Substitutions in a nanobody designed against the kinase domain of YbdK

A glutamate in a β-strand of the target lay within reach of all three binding loops of the starting nanobody (VHH). The target was the histidine kinase domain of YbdK, a sensor kinase from Bacillus subtilis. Every structure and every judgment of binding below came from computation rather than experiment.

Target sequence: KLRHDINTPLTALRLQLFYLEDQCHGQAVFESLYQQIEYISELTNEFNLYSAETLESSYIVNEEVRLNELLETAVKKWDYLYSMSGIELHYKPADQDVIWMSNTLWMERLFDNIFQNTLRHSKAKKMEVTIEHGDVFIRDDGIGFDRNESSEGLGLKIIEDTCRLLAITYELHTNDNGTGFLFSKE

Starting nanobody sequence: QVQLQQSGGGLVQAGGSLRLSCAASGRSSKLFTVGWFRQAPGKEREFVGGITRIGGETTYADSVRGRFTISRDDAKATVYLQMNSLKPEDTAVYYCATRRGGPVDLSNLDYAIWGQGTQVTVSS

Co-folded model of the target and the binder:
């Protein structure tokens, strides 16, 4: 609850800062503000990780999650930031909506972590989000990431723990030609 | 959990072709990254090649590159190993292997689930 109350304003502030920086072009104060937002975001992510393990089954309410709508909302949330970073963000919904029995808030957090990792680390020029055969694919064409780096390892642990909590199976493939995630629910 | 059912194989003349299949069954009908291995009599098991679920990226051992092709049909949860230009040195028991999710490095993946094995014999 406290973590949600912090993450939502942080995401809004980040988007507002990118918009303002675009209009104000190149002011150094924005770099300092971005660094402070990133720091708070990292602390909040660490806190969310610990809380997810303690809030496991007693707080997770399964509901119908419509993947086309969920991913459309997520892509719209990140579209401006990706555009500002020179990353083309493409979304291909499923022809027929795919419904998972899951949790909207935790799935939004899962995908937000992926979008943030690509933005910070990938040096990608393109990212594609697709729904194929009932599964979610998210791929970039960046340089990949090093699983042994502590900051990237922490982000991966959050993805692993969130997937475990939601009973979502994931696959991660990363190399010099990009990083890809697959999310599947049985 | 997931079980791997192999099919194909048999006896073939040198220069011939065979196609092996590896299909997911059991409680889960989804197949993620798959590796192919082989073990000749008296030798250690060796990696032949693999294919990722994401993007269908393939990797092959040098000894089979250009002759073997791995493909997948995700609707059937099946991975295929097409072996062409077979040599007597390719004689071995072939295994497919997978694991349930996680980060993937085809050559260094800890495969936890193995098929039963399929004998391939190439006569000269």
């Amino acid at each position: 609850k406290l973590r949600h109350d912090i993450n939502t304003p942080l995401t809004a502030l980040r988007l507002q800062l990118f918009y303002l920086e675009d209009q104000c072009h190149g002011q150094a104060v924005f770099e300092s503000l971005y660094q402070q937002i990133e720091y708070i975001s990292e602390l909040t992510n660490e806190f969310n990780l610990y809380s997810a393990e303690t809030l496991e089954s007693s707080y997770i309410v399964n509901e119908e999650v419509r993947l086309n709508e969920l991913l459309e909302t997520a892509v719209k949330k990140w579209d401006y930031l990706y555009s500002m970073s020179g990353i083309e963000l493409h979304y291909k919904p499923a022809d027929q909506d795919v419904i998972w029995m899951s949790n909207t808030l935790w799935m939004e957090r899962l995908f937000d972590n992926i979008f943030q990792n690509t933005l910070r680390h990938s040096k990608a020029k393109k990212m594609e989000v697709t729904i194929e055969h009932g599964d979610v694919f998210i791929r970039d064409d960046g340089i990949g990431f090093d699983r042994n780096e502590s900051s990237e390892g922490l982000g991966l642990k959050i993805i692993e723990d969130t997937c475990r909590l939601l009973a979502i199976t994931y696959e991660l493939h990363t190399n010099d030609n990009g990083t890809g995630f697959l999310f599947s629910k049985e | 959990q997931v079980q791997l059912q192999q099919s194909g194989g048999g006896l073939v003349q040198a220069g011939g072709s065979l196609r092996l299949s590896c299909a997911a069954s059991g409680r889960s009908s989804k197949l993620f990254t798959v590796g192919w291995f082989r073990q000749a009599p008296g030798k250690e098991r060796e990696f032949v090649g693999g294919i990722t679920r994401i993007g269908g990226e393939t990797t092959y051992a040098d000894s089979v590159r250009g002759r073997f092709t791995i493909s997948r049909d995700d609707a059937k949860a099946t991975v295929y190993l097409q072996m062409n230009s077979l040599k007597p040195e390719d004689t071995a028991v072939y295994y497919c292997a997978t694991r349930r999710g996680g980060p993937v490095d085809l050559s260094n993946l800890d495969y936890a689930i193995w098929g039963q094995g399929t004998q391939v014999t190439v006569s000269s």

Residues were numbered sequentially along each chain, not by an antibody scheme. The glutamate, target E171, was contacted by binder T33 in CDR1, R53 and I54 in CDR2, and V104 in CDR3. The CDR3 backbone also formed hydrogen bonds with the backbone of the flanking target residues, Y170 and L172. Each variant was made from, and compared with, the best design up to that point, called the parent.

Variant 1. F32Y+I54F enlarged two hydrophobic binder residues. F32 had rested against target T169, L182 and S184, and I54 against target R139, E171, G180, F181 and L182. Predicted association was strongly disfavored relative to the parent. No reliable bound arrangement emerged. An added hydroxyl or a bulky ring may have crowded this face of the sheet, but the two effects could not be separated.

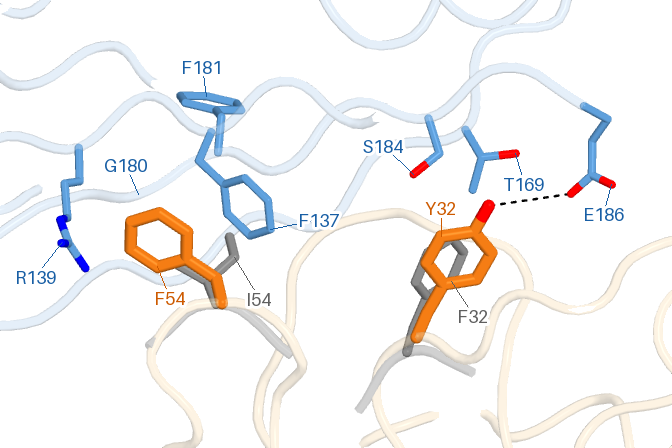
F32Y+I54F near target R139, T169, F181 and S184, with old side chains in gray, new ones in orange and target residues in blue. Dashes in these pictures mark polar contacts in a single prediction; the description keeps to bonds found in a majority of the models.

Variant 2. G102N+P103T+D110G altered CDR3. Binder G102 had paired its backbone with target Y170 and L172, P103 had lain against target R147 and Y170, and D110 had made no lasting contact. In short, binding was predicted to be much worse. The nanobody could not be placed with confidence. Glycine and proline both strongly influence backbone shape, so replacing them may have disturbed the pairing.

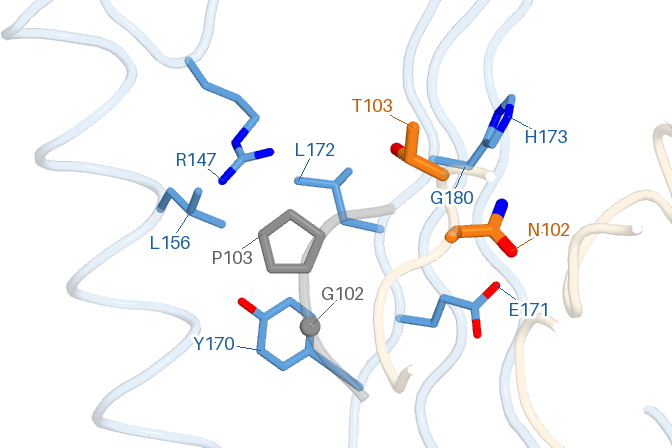
G102N and P103T, laid onto the parent's pose, near target R147, Y170, E171 and L172.

Variant 3. R100W+G102T replaced the binder arginine that formed a salt bridge with target E186 and the glycine bonded to target Y170 and L172. The computed outcome for engagement of the target was a large loss. The complex was too uncertain for new contacts to be assigned. Either the large indole or the β-branched threonine could have distorted the loop.

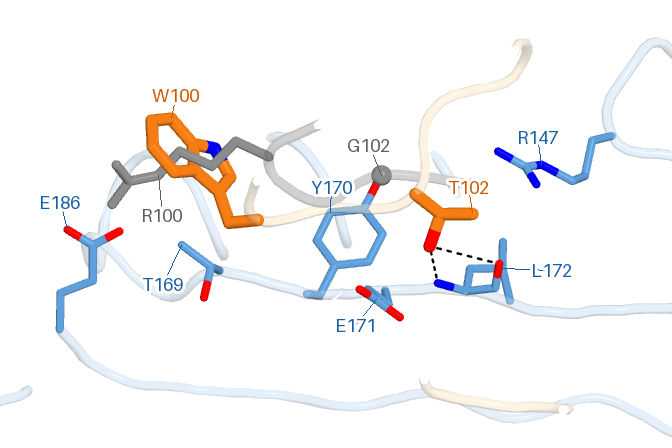
R100W+G102T with target T169, Y170, L172 and E186.

Variant 4. G102L alone put a branched hydrophobic side chain on the binder residue paired with target Y170 and L172. Modelled association fell far below that of the parent. No dependable pose was found. The loop, as it then lay, probably needed the small size or backbone freedom of glycine where it met the target strand.

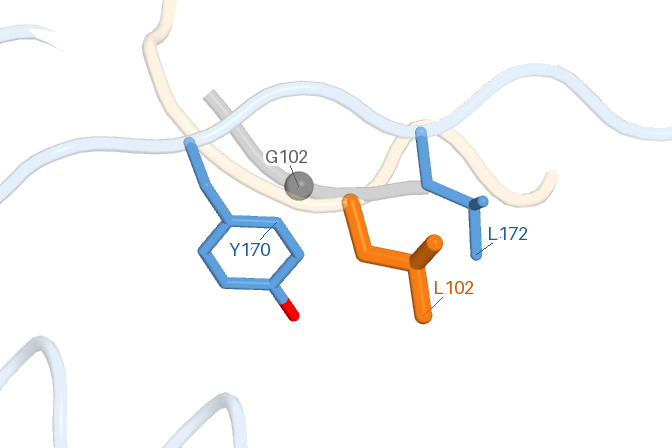
G102L beside target Y170 and L172.

Variant 5. S28G+R100K+P103G changed both binder partners of target E186, the hydrogen-bonding S28 and the salt-bridging R100, along with the proline against target R147 and Y170. The prediction, briefly, was much weaker binding. The binding geometry was left unresolved. Two new glycines may have made the loops too flexible, although no single substitution could be blamed.

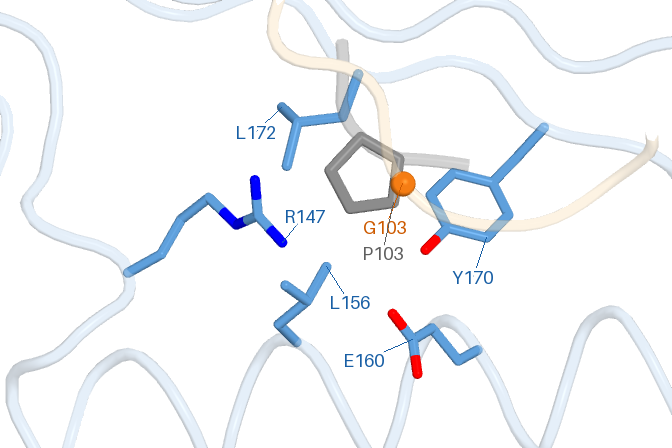
P103G, laid onto the parent's pose, near target R147, Y170 and L172.

Variant 6. R100N exchanged the binder arginine bridged to target E186 for a short, neutral amide. The predicted effect on engagement was an improvement, and this variant became the parent. The salt bridge was gone, and N100 only grazed target T169, so the contacts did not explain the gain. Possibly the ion pair had not repaid the cost of ordering and desolvating a long charged side chain.

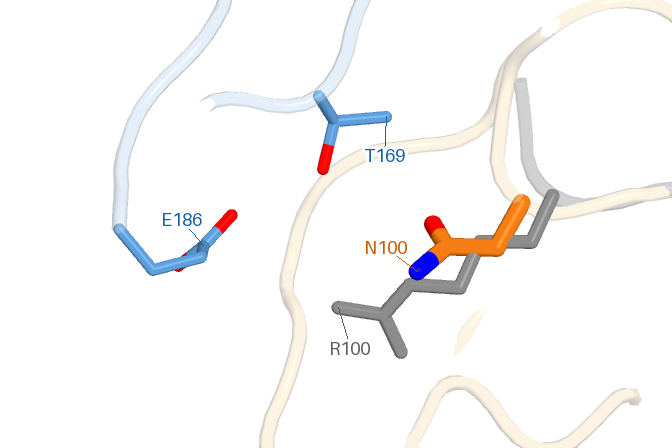
R100N with target T169 and E186.

Variant 7. S28Q+G101L lengthened binder S28, which had hydrogen-bonded to target E186, and added a side chain to G101, which had lightly touched target T169 and Y170. Computed association was heavily disfavored relative to the parent. The model gave no trustworthy placement. Leucine may have found too little room beside the target strand, though the glutamine could also have contributed.

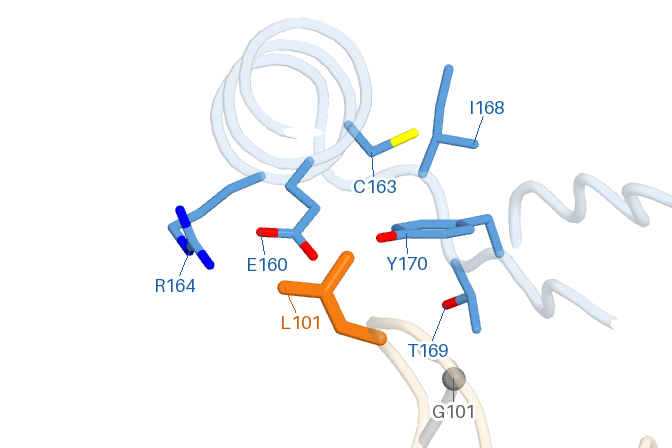
G101L near target E160, R164, T169 and Y170.

Variant 8. S28N+I54V+V104M changed one residue in each binder loop. S28 had bonded to target E186, while I54 had made a backbone hydrogen bond to target E171 and packed against it, G180, F181 and L182. V104 had leaned on target E171 and L172 and paired with the L172 backbone. In brief, worse binding was expected. N28 had no persistent contact. V54 kept its E171 and G180 contacts but traded F181 and L182 for R139 and H173. M104 kept the backbone pairing but packed only on E171. Any of these changes might have accounted for the loss in this setting.

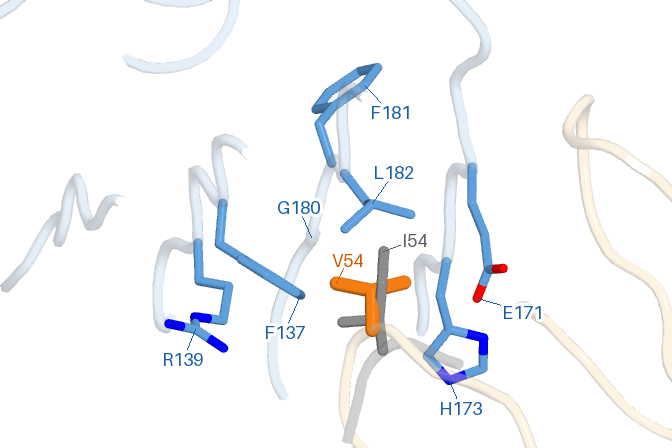
I54V with target R139, E171, H173, G180, F181 and L182.

Variant 9. I54V+G102L trimmed a methyl group from the binder residue lying over target E171, G180, F181 and L182, and replaced the glycine paired with target Y170 and L172. The modelled result for engagement was a severe loss. No convincing complex was obtained. G102L alone had behaved similarly in variant 4, which made it the likelier cause.

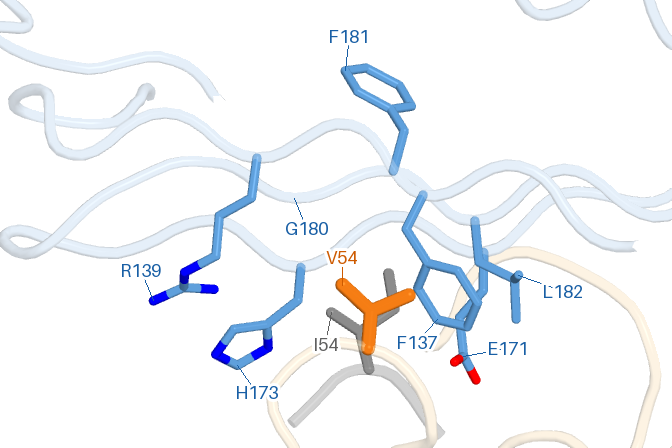
I54V near target F137, E171, G180, F181 and L182.

Variant 10. G102L was tried singly again, now in the parent carrying N100, where binder G102 still bonded to the backbone of target Y170 and L172. Association was predicted to be far less favorable than for the parent. Once more the position of the nanobody was uncertain. Shortening residue 100 had apparently not enabled the loop to accommodate leucine.

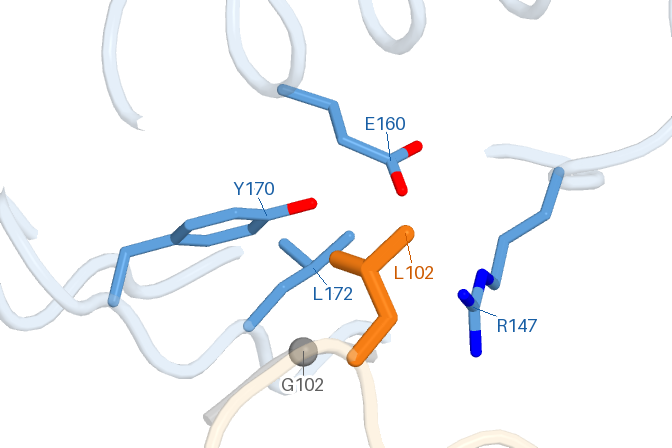
G102L with target R147, E160, Y170 and L172.

Variant 11. I54V+G102L+P103I changed the binder isoleucine over target E171, G180, F181 and L182, the glycine paired with target Y170 and L172, and the proline against target R147 and Y170. The short answer was better predicted binding, and all three substitutions passed into the new parent. CDR3 had slipped along the target strand by one residue. Binder G101 now made the backbone bonds to Y170 and L172, while L102 packed against R147 and L172. I103 took over from V104, pairing with the L172 backbone and lying against E171 and H173. N100 settled onto target T169, and V54 kept the isoleucine's contacts except L182. Only P103I distinguished this design from variant 9. Proline lacks a backbone amide hydrogen, so its replacement probably allowed the new register, in which a glycine still met the strand and leucine had a surface to cover.

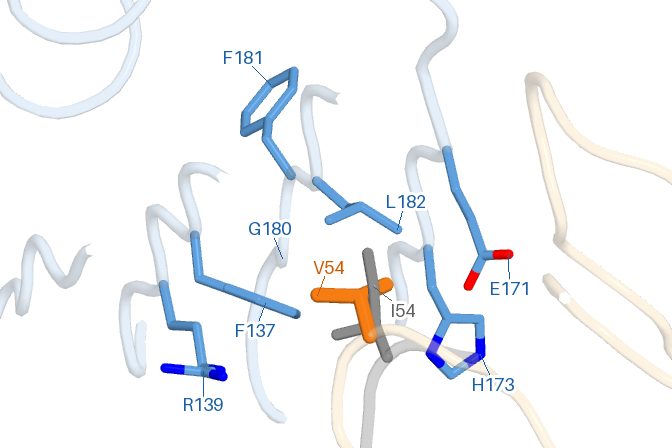
I54V beside target E171, G180, F181 and L182.

Variant 12. G101N added an amide side chain to the binder glycine now paired with target Y170 and L172. The computed consequence for engagement was a large loss. N101 lost the backbone bonds and merely brushed target Y170 and E171, although binder S28 regained its hydrogen bond to target E186. The need for glycine seemed to have moved from position 102 to 101 along with the pairing.

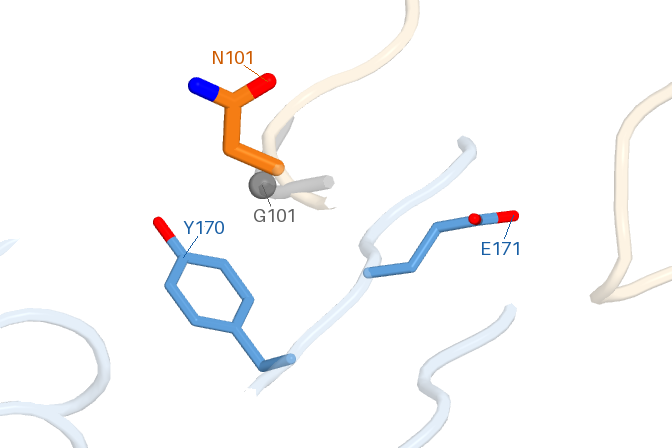
G101N beside target Y170 and E171.

Variant 13. S28N changed a binder serine that had no stable contact with the target in this parent. Predicted association was on par with that of the parent, which was retained. N28 found no steady partner either, so the choice between these small polar residues probably mattered little.

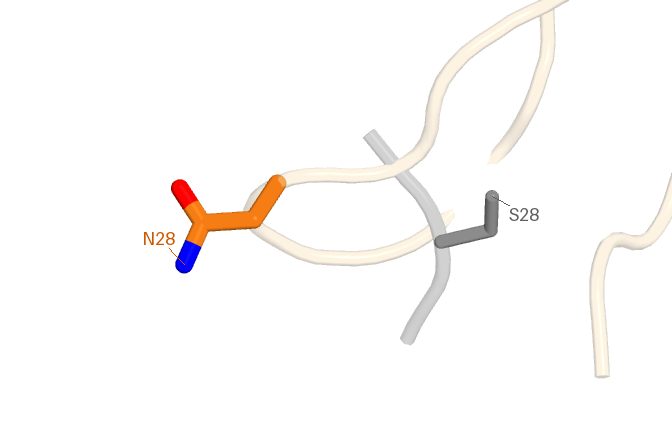
S28N, with the parent laid onto the variant's pose and no target residue near enough to be drawn.

Variant 14. V104M lengthened a binder residue that, since the shift in register, had only skimmed target R147 and H173. In short, binding was expected to be about the same, and the substitution was not kept. M104 packed against target R147 and T174. The added contact may have been offset by the cost of ordering a flexible side chain.

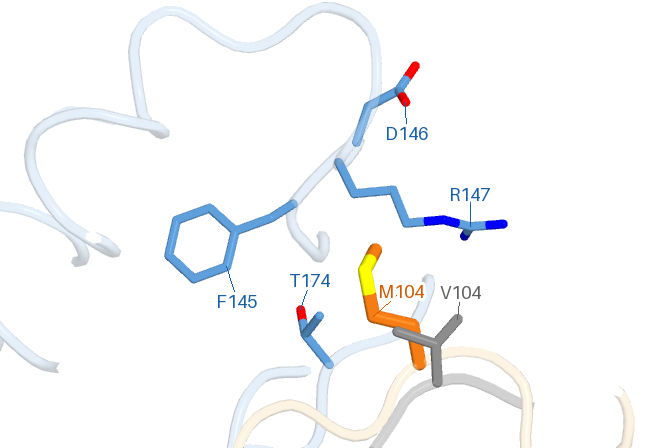
V104M with target F145, D146, R147 and T174.

Variant 15. G101V placed a β-branched side chain on the binder residue whose backbone bonded to target Y170 and L172. The predicted outcome for engagement was a steep loss. No reliable pose remained. With both a polar and a nonpolar replacement disfavored, the constraint at position 101 appeared to be space or backbone geometry rather than polarity.

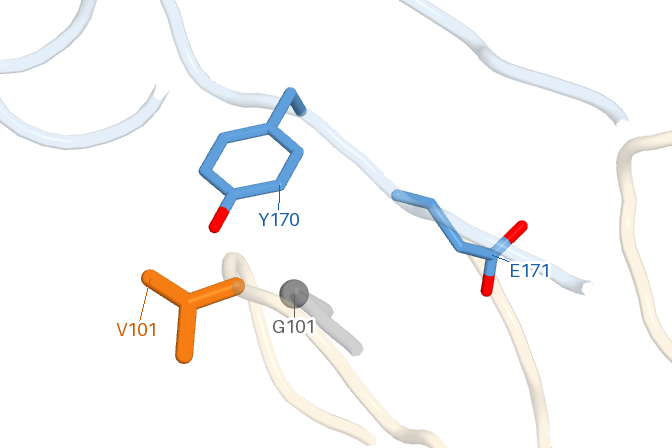
G101V beside target Y170 and E171.

Variant 16. G55A+V104M added a methyl group to binder G55, which had no lasting target contact, and again replaced the valine that skimmed target R147 and H173. Modelled association was favored over the parent, and both substitutions were kept. A55 made no steady contact, and M104 rested on target T174. Binder V54, next to the new alanine, gained a backbone hydrogen bond to target R139 and packing against L182. Because V104M alone had been neutral, the gain pointed to G55A, at least in the presence of M104. Alanine may have restricted CDR2 to a shape that seated V54 more fully.

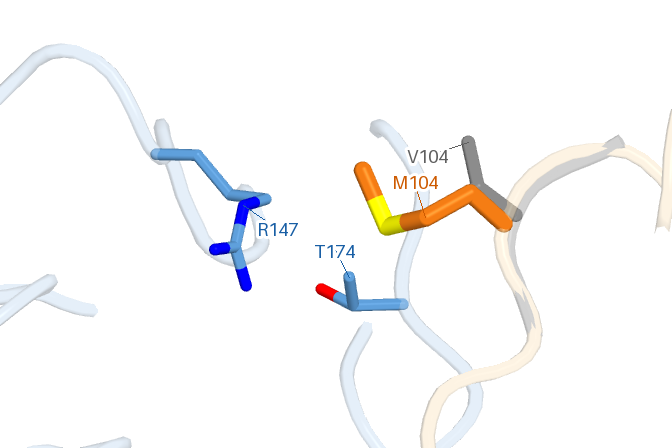
V104M beside target R147 and T174.

The best design overall was variant 16, which carried I54V+G55A+R100N+G102L+P103I+V104M. Its interface was modelled with confidence, and it was predicted to bind far better than the starting nanobody.

Final nanobody sequence: QVQLQQSGGGLVQAGGSLRLSCAASGRSSKLFTVGWFRQAPGKEREFVGGITRVAGETTYADSVRGRFTISRDDAKATVYLQMNSLKPEDTAVYYCATRNGLIMDLSNLDYAIWGQGTQVTVSS

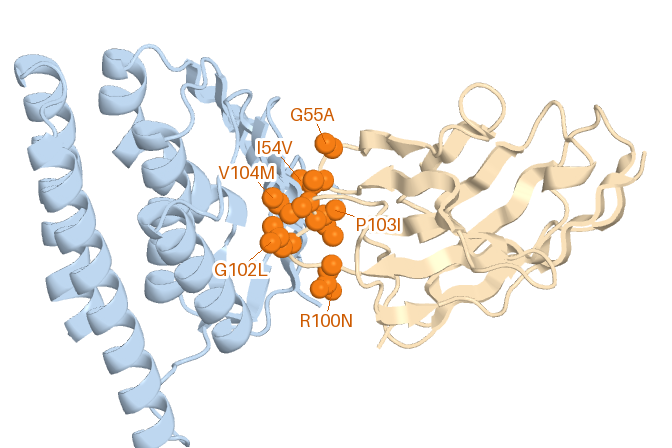
The whole final complex, with the target in pale blue, the binder in pale orange and side chains that differ from the start as orange spheres.

The predictions favored a binder that laid its CDR3 backbone along target Y170 and L172, with a glycine at the position bonded to both. In the final register this was G101. Hydrophobic binder residues followed it: L102 against target R147 and L172, and I103 against E171 and H173, with its backbone paired to L172. Methionine at 104 reached target T174 but brought no gain alone. At binder position 100, a short neutral amide was preferred to arginine, despite the lost salt bridge.

In the other loops, the favored design covered target L182 and its neighbors with binder F32 and V54, apparently helped by alanine at 55. Around this patch, binder K30 and R53 formed salt bridges with target D135, T33 hydrogen-bonded to target E171, T52 and E57 lay against target H173, and E57 bonded to target N175. These polar binder positions were never varied, so their importance was inferred from contacts alone.

The predictions argued against giving the strand-pairing glycine a side chain, unless the loop could shift and bring another glycine into its place. They also disfavored enlarging binder positions 32 and 54 together. Leucine at 102 was strongly disfavored beside proline yet belonged to the best design beside isoleucine, so neighboring CDR3 positions were best judged together.